# An antibody Fv against a DUF4240 protein

The target is a DUF4240 domain-containing protein, or possibly one domain of it, from unclassified Candidatus Omnitrophota. Its site includes a helix from Glu40 to His51, a C-terminal helix bearing Val115 to Trp127, and loops around Ala28 and Tyr58.

Target sequence: MINKREDTMTEREFWQFLEKSWEKGRAAQMTGVVDSSDPEMQAAAKYIEKHSLLPADYQNIPEGIITAMSGLLFSEKVRRRTKEAVLMILAHQQSKRVLATLEKYSKDPDRRLKVFSQLALNECEMWNT

Starting heavy and light chains: VH: EVQLVQSGAEVKKPGESLKISCKGSGYDFTYSGISWVRQMPGKGLEWMGFILPLVSFINYAPSFQGQVTISADKSISTAYLQWSSLKASDTAMYYCARSGILPSGGKLDSWGQGTLVTVSS VL: DIQMTQSPSSLSASVGDRVTITCRASQSVYIELAWYQQKPGKAPKLLIYAADKLQSGVPSRFSGSGSGTDFTLTISSLQPEDFATYYCQQGYDFLATFGQGTKVEIK

Predicted starting complex, target first:
Amino acid sequence: MINKREDTMTEREFWQFLEKSWEKGRAAQMTGVVDSSDPEMQAAAKYIEKHSLLPADYQNIPEGIITAMSGLLFSEKVRRRTKEAVLMILAHQQSKRVLATLEKYSKDPDRRLKVFSQLALNECEMWNT
Amino acid sequence: EVQLVQSGAEVKKPGESLKISCKGSGYDFTYSGISWVRQMPGKGLEWMGFILPLVSFINYAPSFQGQVTISADKSISTAYLQWSSLKASDTAMYYCARSGILPSGGKLDSWGQGTLVTVSS
Amino acid sequence: DIQMTQSPSSLSASVGDRVTITCRASQSVYIELAWYQQKPGKAPKLLIYAADKLQSGVPSRFSGSGSGTDFTLTISSLQPEDFATYYCQQGYDFLATFGQGTKVEIK
């Protein structure tokens, strides 16, 4: 199958890429206490947990792949779980383009990703200092 | 510009309590982690733990769990390190450093000037 | 806990020399490795993160390499201002662990 759109990918293609890029899930060690009844705390705990989805070589992902996965954030058809994984990966990129993408998404995020996207934006800002 | 400004040097006696501070500016304090790092005289760097101020999520290095308390007051962009009962072995330089949401990735990119704590009988 | 061992503990070199410092992890930390410079009386300064990424404002004579368990910091042409102690630090297990440090002295 030939994809004629520049730097695009489907949700299925994203998860196939991520599965091939994993060596093992990263260990997440959470020793803090999080109040599971607070939506803001739940979002922060989920953000911390999702670091386990980072590919081992997350700083060396080809730019074409980064651009393609970024497009998934702006699709109404893409599931929240996929957008969370994309946000996590983008948050760890040293790229002004990626930073601008996260800024754009965070201005009008999917409702359930408001806190998660702000965490991703702040982390990406740190990688671009 | 990101800045971390720590409270001044302290001279204390064993058994006394102490709380030192680290005030962050030039970034969104609530959404960035703050780590504490100890350096004993003539020794290397030791990571003590961190806090994510957004939700007061704290993670301690195992050797520091129960030995110190890390906290933050996000309304004044300030993180704290405190002891309930100081020991002479707590004599050290203490740094705060900004990390991402977690200290993972090995990125403590901005550091405070340090707070010298001297505990002597 | 992941142990980080630096080598050598100290070295002396001349201005212009190529200096290499190594750091070994007790288990794989993948690319979750940083290098810091600390001058006497000063706070540490981040040089390299994610094993080989140069921090903004750090001179290009500094470079990092490695992955897994073995990592290297290289100073391609040592300058007088590079007199300092250098630390590696892993961040893989969501804890941070520093190596014991390497003191670099200028002859």

Numbering is sequential along each chain and follows no antibody scheme. All structures and binding effects here are model predictions, not experimental findings. Each mutant is made from, and compared with, the best design so far, called the incumbent.

## The central helix and flanking loops

Consider heavy-chain Phe57Gln + Leu102Glu. Phe57 rests on target Met30, Gly32, Val34 and Ile48, and Leu102 on target Ile48 and His51. Predicted binding worsens greatly. The mutant has no reliable modelled pose, perhaps because polar groups are costly to bury against this largely nonpolar patch.

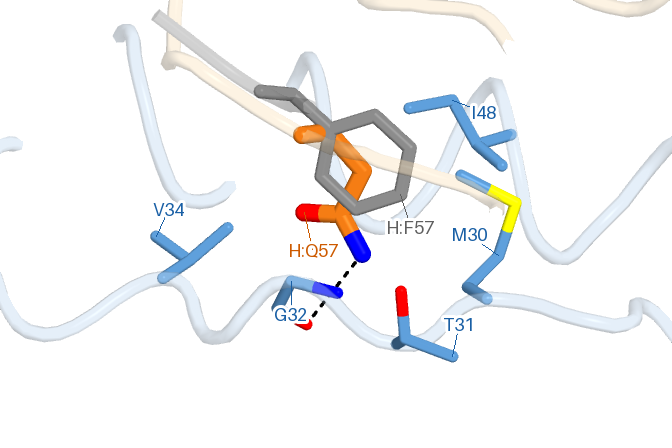
Heavy-chain Phe57Gln near target Met30, Val34 and Ile48, with the old side chain gray, the new one orange and target residues blue. These views use one predicted model apiece and draw its polar contacts as dashes; only those that persist from model to model count as bonds in the text.

Heavy-chain Leu54Tyr + light-chain Lys53Ser replaces a leucine lying against target Glu40 and Leu119 and a lysine hydrogen-bonded to target Asn60. This likely leaves complex formation unaffected, and the incumbent stays. Tyr54 covers target Glu40, Ala44 and Val115, while Ser53 grazes target Gln94. The ring's new packing may offset losses that include light-chain Glu32's salt bridge to target Arg26.

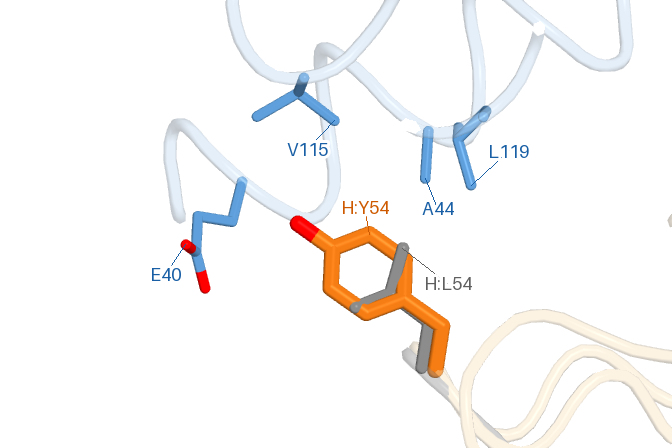
Heavy-chain Leu54Tyr near target Glu40, Ala44, Val115 and Leu119.

Through light-chain Tyr30Met + Lys53Thr, the binder gives up a ring touching target Glu23 and Ala56, and the same Asn60 bond. Its predicted affinity holds steady, so neither substitution is kept. Met30 lies along target Ala56, Asp57 and Tyr58, and Thr53 hydrogen-bonds to target Gln94, apparently a comparable set of contacts.

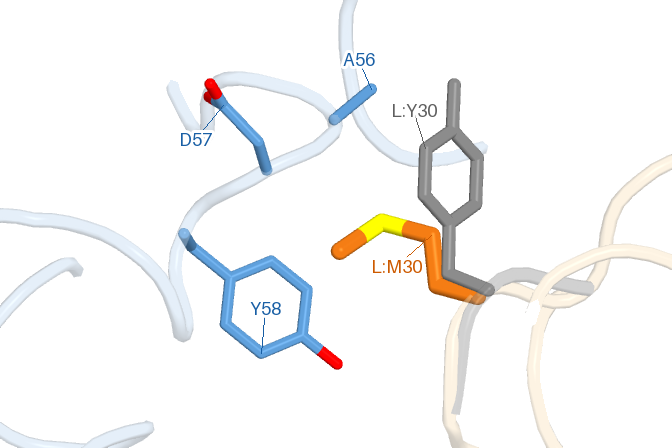
Light-chain Tyr30Met near target Ala56, Asp57 and Tyr58, with the old binder overlaid on the new pose.

Heavy-chain Leu102Ala + Lys107Leu alters the leucine on target Ile48 and His51, and a lysine that leans on target Trp127 and hydrogen-bonds to the target's Met126 backbone. With this pair, the binder likely ranks above the incumbent, and both are carried forward. Leu107 packs against Met126 and Trp127, a plausible home for an uncharged side chain. Ala102 only brushes His51, but heavy-chain Pro103 now reaches His51 and light-chain Phe94 reaches Ile48. Either substitution could be responsible.

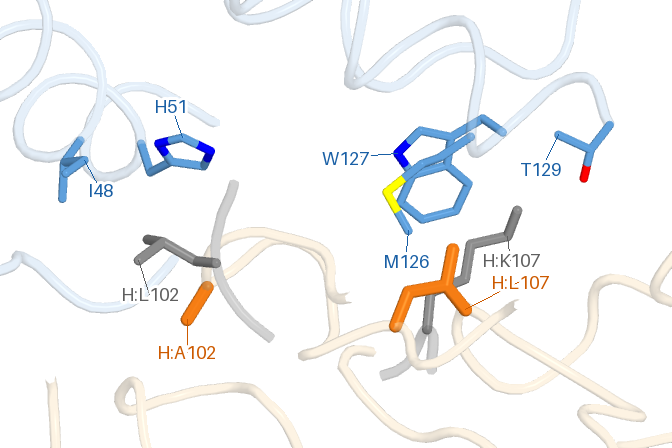
Heavy-chain Leu102Ala + Lys107Leu near target Ile48, His51, Met126 and Trp127.

Consider heavy-chain Val55Leu + Phe57Leu, where the valine touches target Glu40, Met41 and Ala44, and the phenylalanine target Met30, Val34 and Ile48. Predicted binding becomes much weaker. Leu55 retains Met41 and Ala44, but Leu57 holds only Ile48. Hydrophobicity alone seems insufficient, and the ring's breadth may matter.

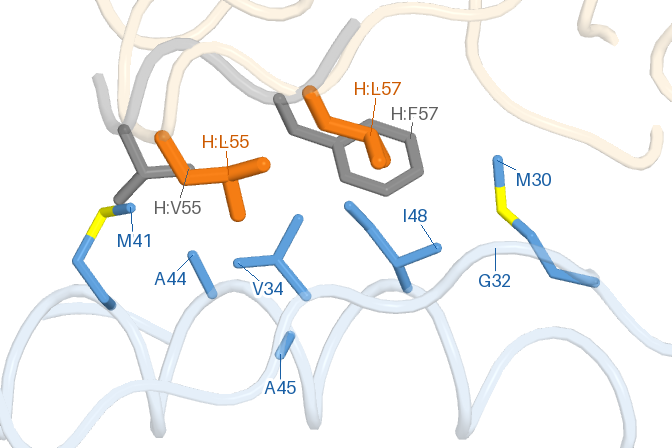
Heavy-chain Val55Leu + Phe57Leu near target Met30, Val34, Met41, Ala44 and Ile48.

Heavy-chain Ser104Asp + light-chain Phe94Tyr changes a serine hydrogen-bonded to target Glu123 and a ring on target Met30 and Ile48. It likely disfavors complex formation. Asp104 bonds to target His92 but brings negative charge close to Glu123, while Tyr94 shifts to target Ala28 and Gln29. Repulsion and lost nonpolar packing are both plausible causes.

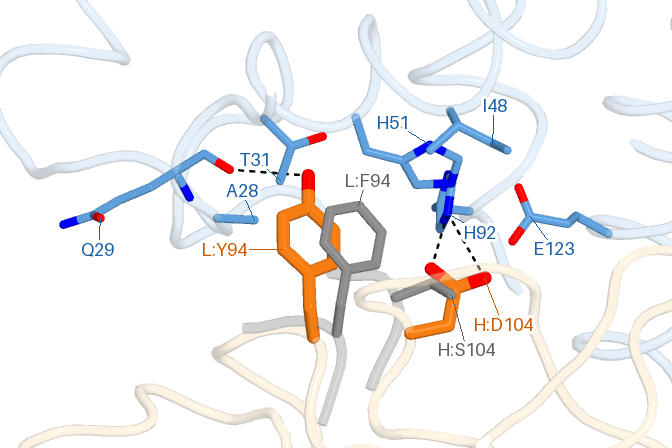
Heavy-chain Ser104Asp + light-chain Phe94Tyr near target Ala28, Gln29, Ile48, His92 and Glu123.

Through heavy-chain Leu52Phe + light-chain Tyr30Gly, the binder changes residues resting on target Leu119 and on target Gly25 and Ala56, respectively. Its predicted affinity falls sharply. Phe52 meets target Ile48 instead, Gly30 has no lasting contact, and heavy-chain Ile101 loses its backbone bond to target Glu123. Methionine was tolerated at light-chain position 30, so having some side chain there may be what counts.

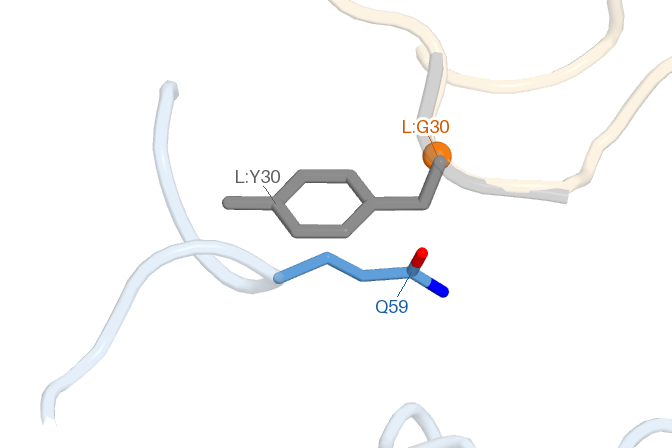
Light-chain Tyr30Gly near target Gln59, with the old binder overlaid on the new pose.

Heavy-chain Leu54Asn + light-chain Ile31His replaces a leucine on target Leu119 and an isoleucine on target Tyr58 and Gln59. With these, the binder likely ranks below the incumbent. Asn54 merely skims target Glu40, Met41 and Ala44, and His31 skims target Asn60. Both positions lose nonpolar packing, which probably explains the decline.

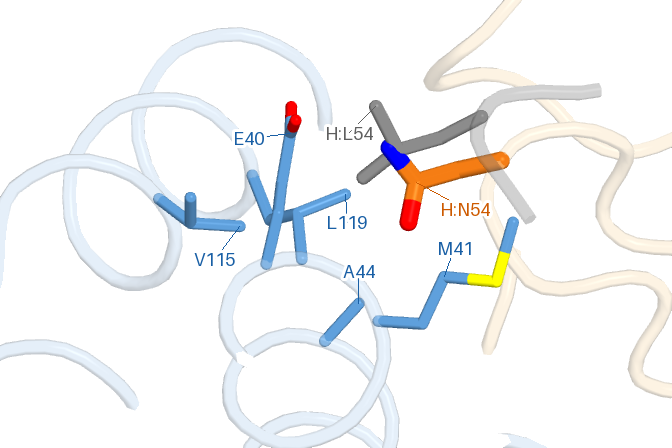
Heavy-chain Leu54Asn near target Glu40, Met41, Ala44 and Leu119.

## CDR-H1 and the C-terminal helix

Consider heavy-chain Tyr31Pro, which removes a ring lying across target Gln118, Leu119 and Asn122. It tends to worsen predicted binding. Pro31 touches only Asn122, to which its backbone and heavy-chain Ser32 now hydrogen-bond. These bonds apparently cannot replace the tyrosine's broad coverage.

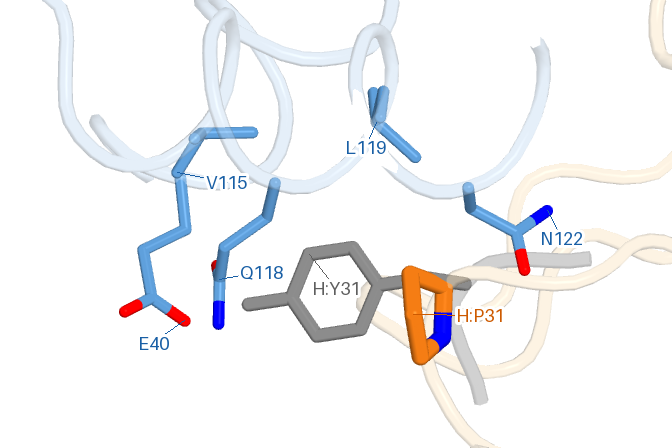
Heavy-chain Tyr31Pro near target Gln118, Leu119 and Asn122.

Heavy-chain Asp28Gly + Tyr31Glu changes that tyrosine and an aspartate at the fringe of target Gln118 and Asn122. The pair likely disfavors complex formation strongly. Gly28 makes no stable contact, while Glu31 keeps Leu119 and Asn122, adds a backbone bond to Asn122 and loses Gln118. Charge beside Leu119 may be costly, and glycine may loosen the loop.

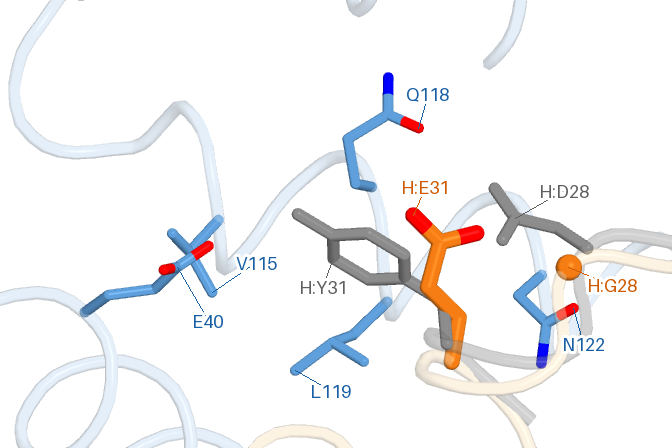
Heavy-chain Asp28Gly + Tyr31Glu near target Gln118, Leu119 and Asn122.

## Around target Met126 and Trp127

Through light-chain Tyr49Met, the binder exchanges a framework tyrosine that hydrogen-bonds to target Gln94 and lies against target Trp127. Its predicted affinity rises, and this mutant becomes the incumbent. Met49 keeps Trp127 without the hydrogen bond. No new contact explains the gain, though flexible methionine may fit the indole ring more comfortably.

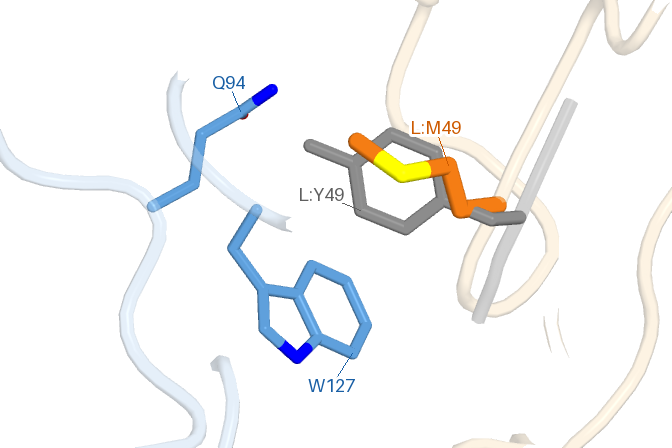
Light-chain Tyr49Met near target Gln94 and Trp127.

Heavy-chain Gly100Ala + light-chain Val29Ile enlarges a glycine that grazes target Glu123 and Met126, and a valine with no steady target contact. The binder likely ranks alongside the incumbent, which remains in place. Both positions keep their marginal roles, consistent with the unchanged outcome.

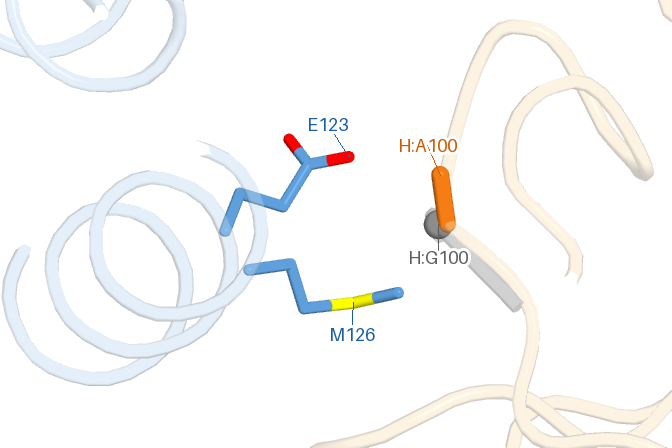
Heavy-chain Gly100Ala near target Glu123 and Met126.

Consider heavy-chain Gly100Ala + Asp109Asn, which alters the same glycine and an aspartate resting on target Met126. Predicted binding improves, and both are carried forward. Ala100 now packs against Met126, Asn109 hydrogen-bonds to its backbone, and heavy-chain Ser104 bonds to target His92. Unlike aspartate, asparagine can donate a hydrogen bond to a backbone carbonyl. The previous mutant points toward Asn109 as the cause, although the two may cooperate.

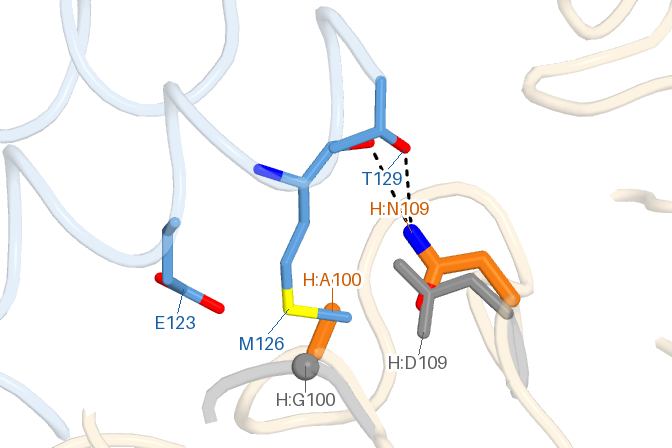
Heavy-chain Gly100Ala + Asp109Asn near target Glu123, Met126 and Thr129.

## Around target Leu119 and the Ala28 loop

Heavy-chain Leu52Gly removes a side chain that sits on target Leu119, and likely disfavors complex formation. Gly52 has no persistent contact. Heavy-chain Pro53 takes up Leu119, but heavy-chain Leu54 leaves it and Val55 loses target Glu40 and Met41. Leu52 therefore seems to position the loop as well as touch the target.

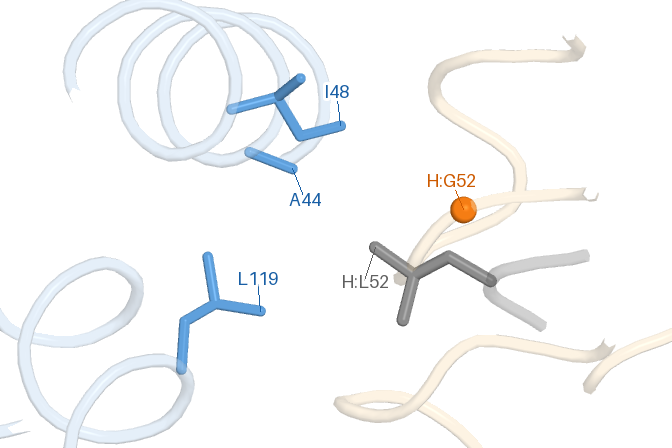
Heavy-chain Leu52Gly near target Ala44, Ile48 and Leu119.

Through heavy-chain Tyr31Leu + light-chain Asp93Met, the binder changes an aspartate without steady target contact and the tyrosine, now spanning target Val115, Gln118, Leu119 and Asn122. Its predicted affinity falls. Leu31 keeps all but Val115, Met93 reaches target Ala28, and heavy-chain Leu52 slips off Leu119. Leucine may cover too little of the helix, but Met93 could share the blame.

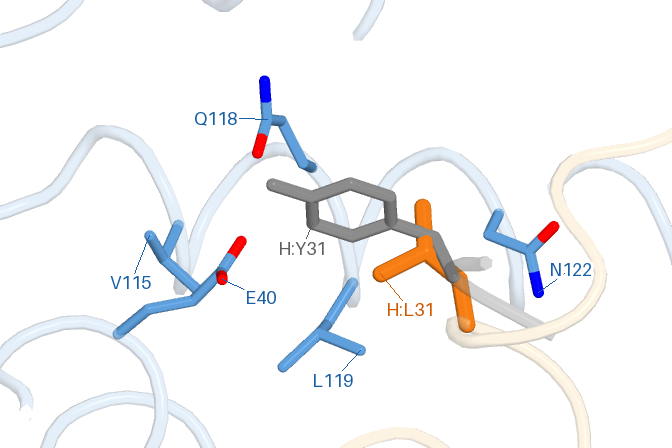
Heavy-chain Tyr31Leu near target Val115, Gln118, Leu119 and Asn122.

Light-chain Ser56Ala + Tyr92Asn replaces a serine that grazes target Thr129 and a tyrosine covering target Ala27 and Ala28. With these, the binder likely ranks below the incumbent. Ala56 still grazes Thr129, whereas Asn92 only brushes Ala28, making the lost ring the likelier cause.

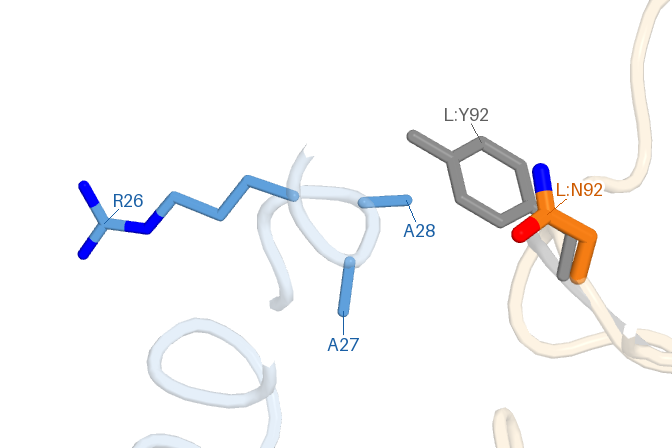
Light-chain Tyr92Asn near target Arg26, Ala27 and Ala28.

Consider light-chain Asp93Gln, again at the aspartate with no stable target contact. It tends to worsen predicted binding. Gln93 lightly touches target Ala28 and Gln29, while heavy-chain Ser104 loses its bond to target His92 and heavy-chain Ala102 gains a backbone bond to target Glu123. The contacts offer no clear explanation; aspartate may help shape its loop.

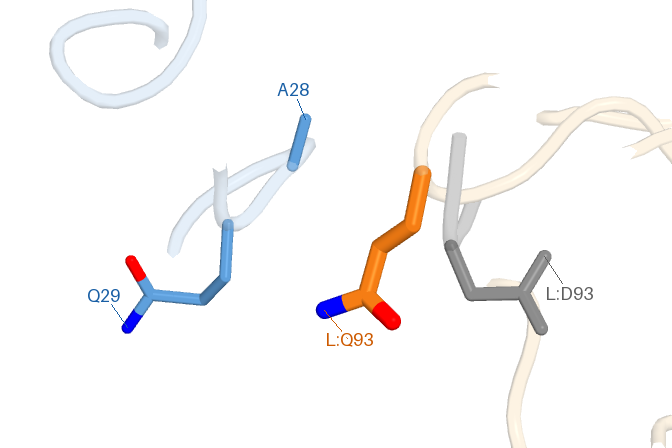
Light-chain Asp93Gln near target Ala28 and Gln29.

## The whole interface

The best design carries heavy-chain Gly100Ala + Leu102Ala + Lys107Leu + Asp109Asn and light-chain Tyr49Met. It is predicted to bind far better than the starting Fv, with a confidently modelled interface.

Final heavy and light chains: VH: EVQLVQSGAEVKKPGESLKISCKGSGYDFTYSGISWVRQMPGKGLEWMGFILPLVSFINYAPSFQGQVTISADKSISTAYLQWSSLKASDTAMYYCARSAIAPSGGLLNSWGQGTLVTVSS VL: DIQMTQSPSSLSASVGDRVTITCRASQSVYIELAWYQQKPGKAPKLLIMAADKLQSGVPSRFSGSGSGTDFTLTISSLQPEDFATYYCQQGYDFLATFGQGTKVEIK

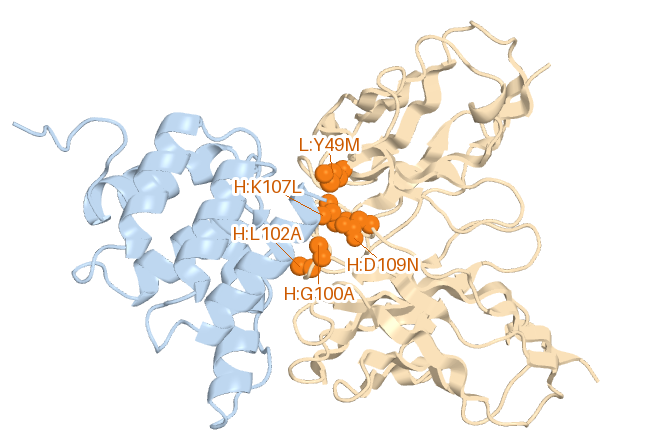
The final complex, with the target pale blue, the binder pale orange and side chains that differ from the start as orange spheres.

The predictions favor uncharged side chains around target Met126 and Trp127: heavy-chain Ala100 and Leu107 and light-chain Met49 for packing, and heavy-chain Asn109 for a backbone hydrogen bond. A small residue at heavy-chain position 102 accompanies this arrangement.

Around target Leu119, they favor heavy-chain Tyr31, leucine at heavy-chain position 52, and a sizeable hydrophobic or aromatic residue at neighboring position 54. Target Met30 and Ile48 appear to want the rings of heavy-chain Phe57 and light-chain Phe94. The target's loops appear to suit light-chain Tyr30, Ile31 and Tyr92, though these preferences, like those for the two phenylalanines, rest on paired substitutions.

The predictions argue against shrinking these anchors, placing polar groups against target Ile48, adding negative charge beside target Glu123, and assuming that a residue with no steady contact, such as light-chain Asp93, is free to change.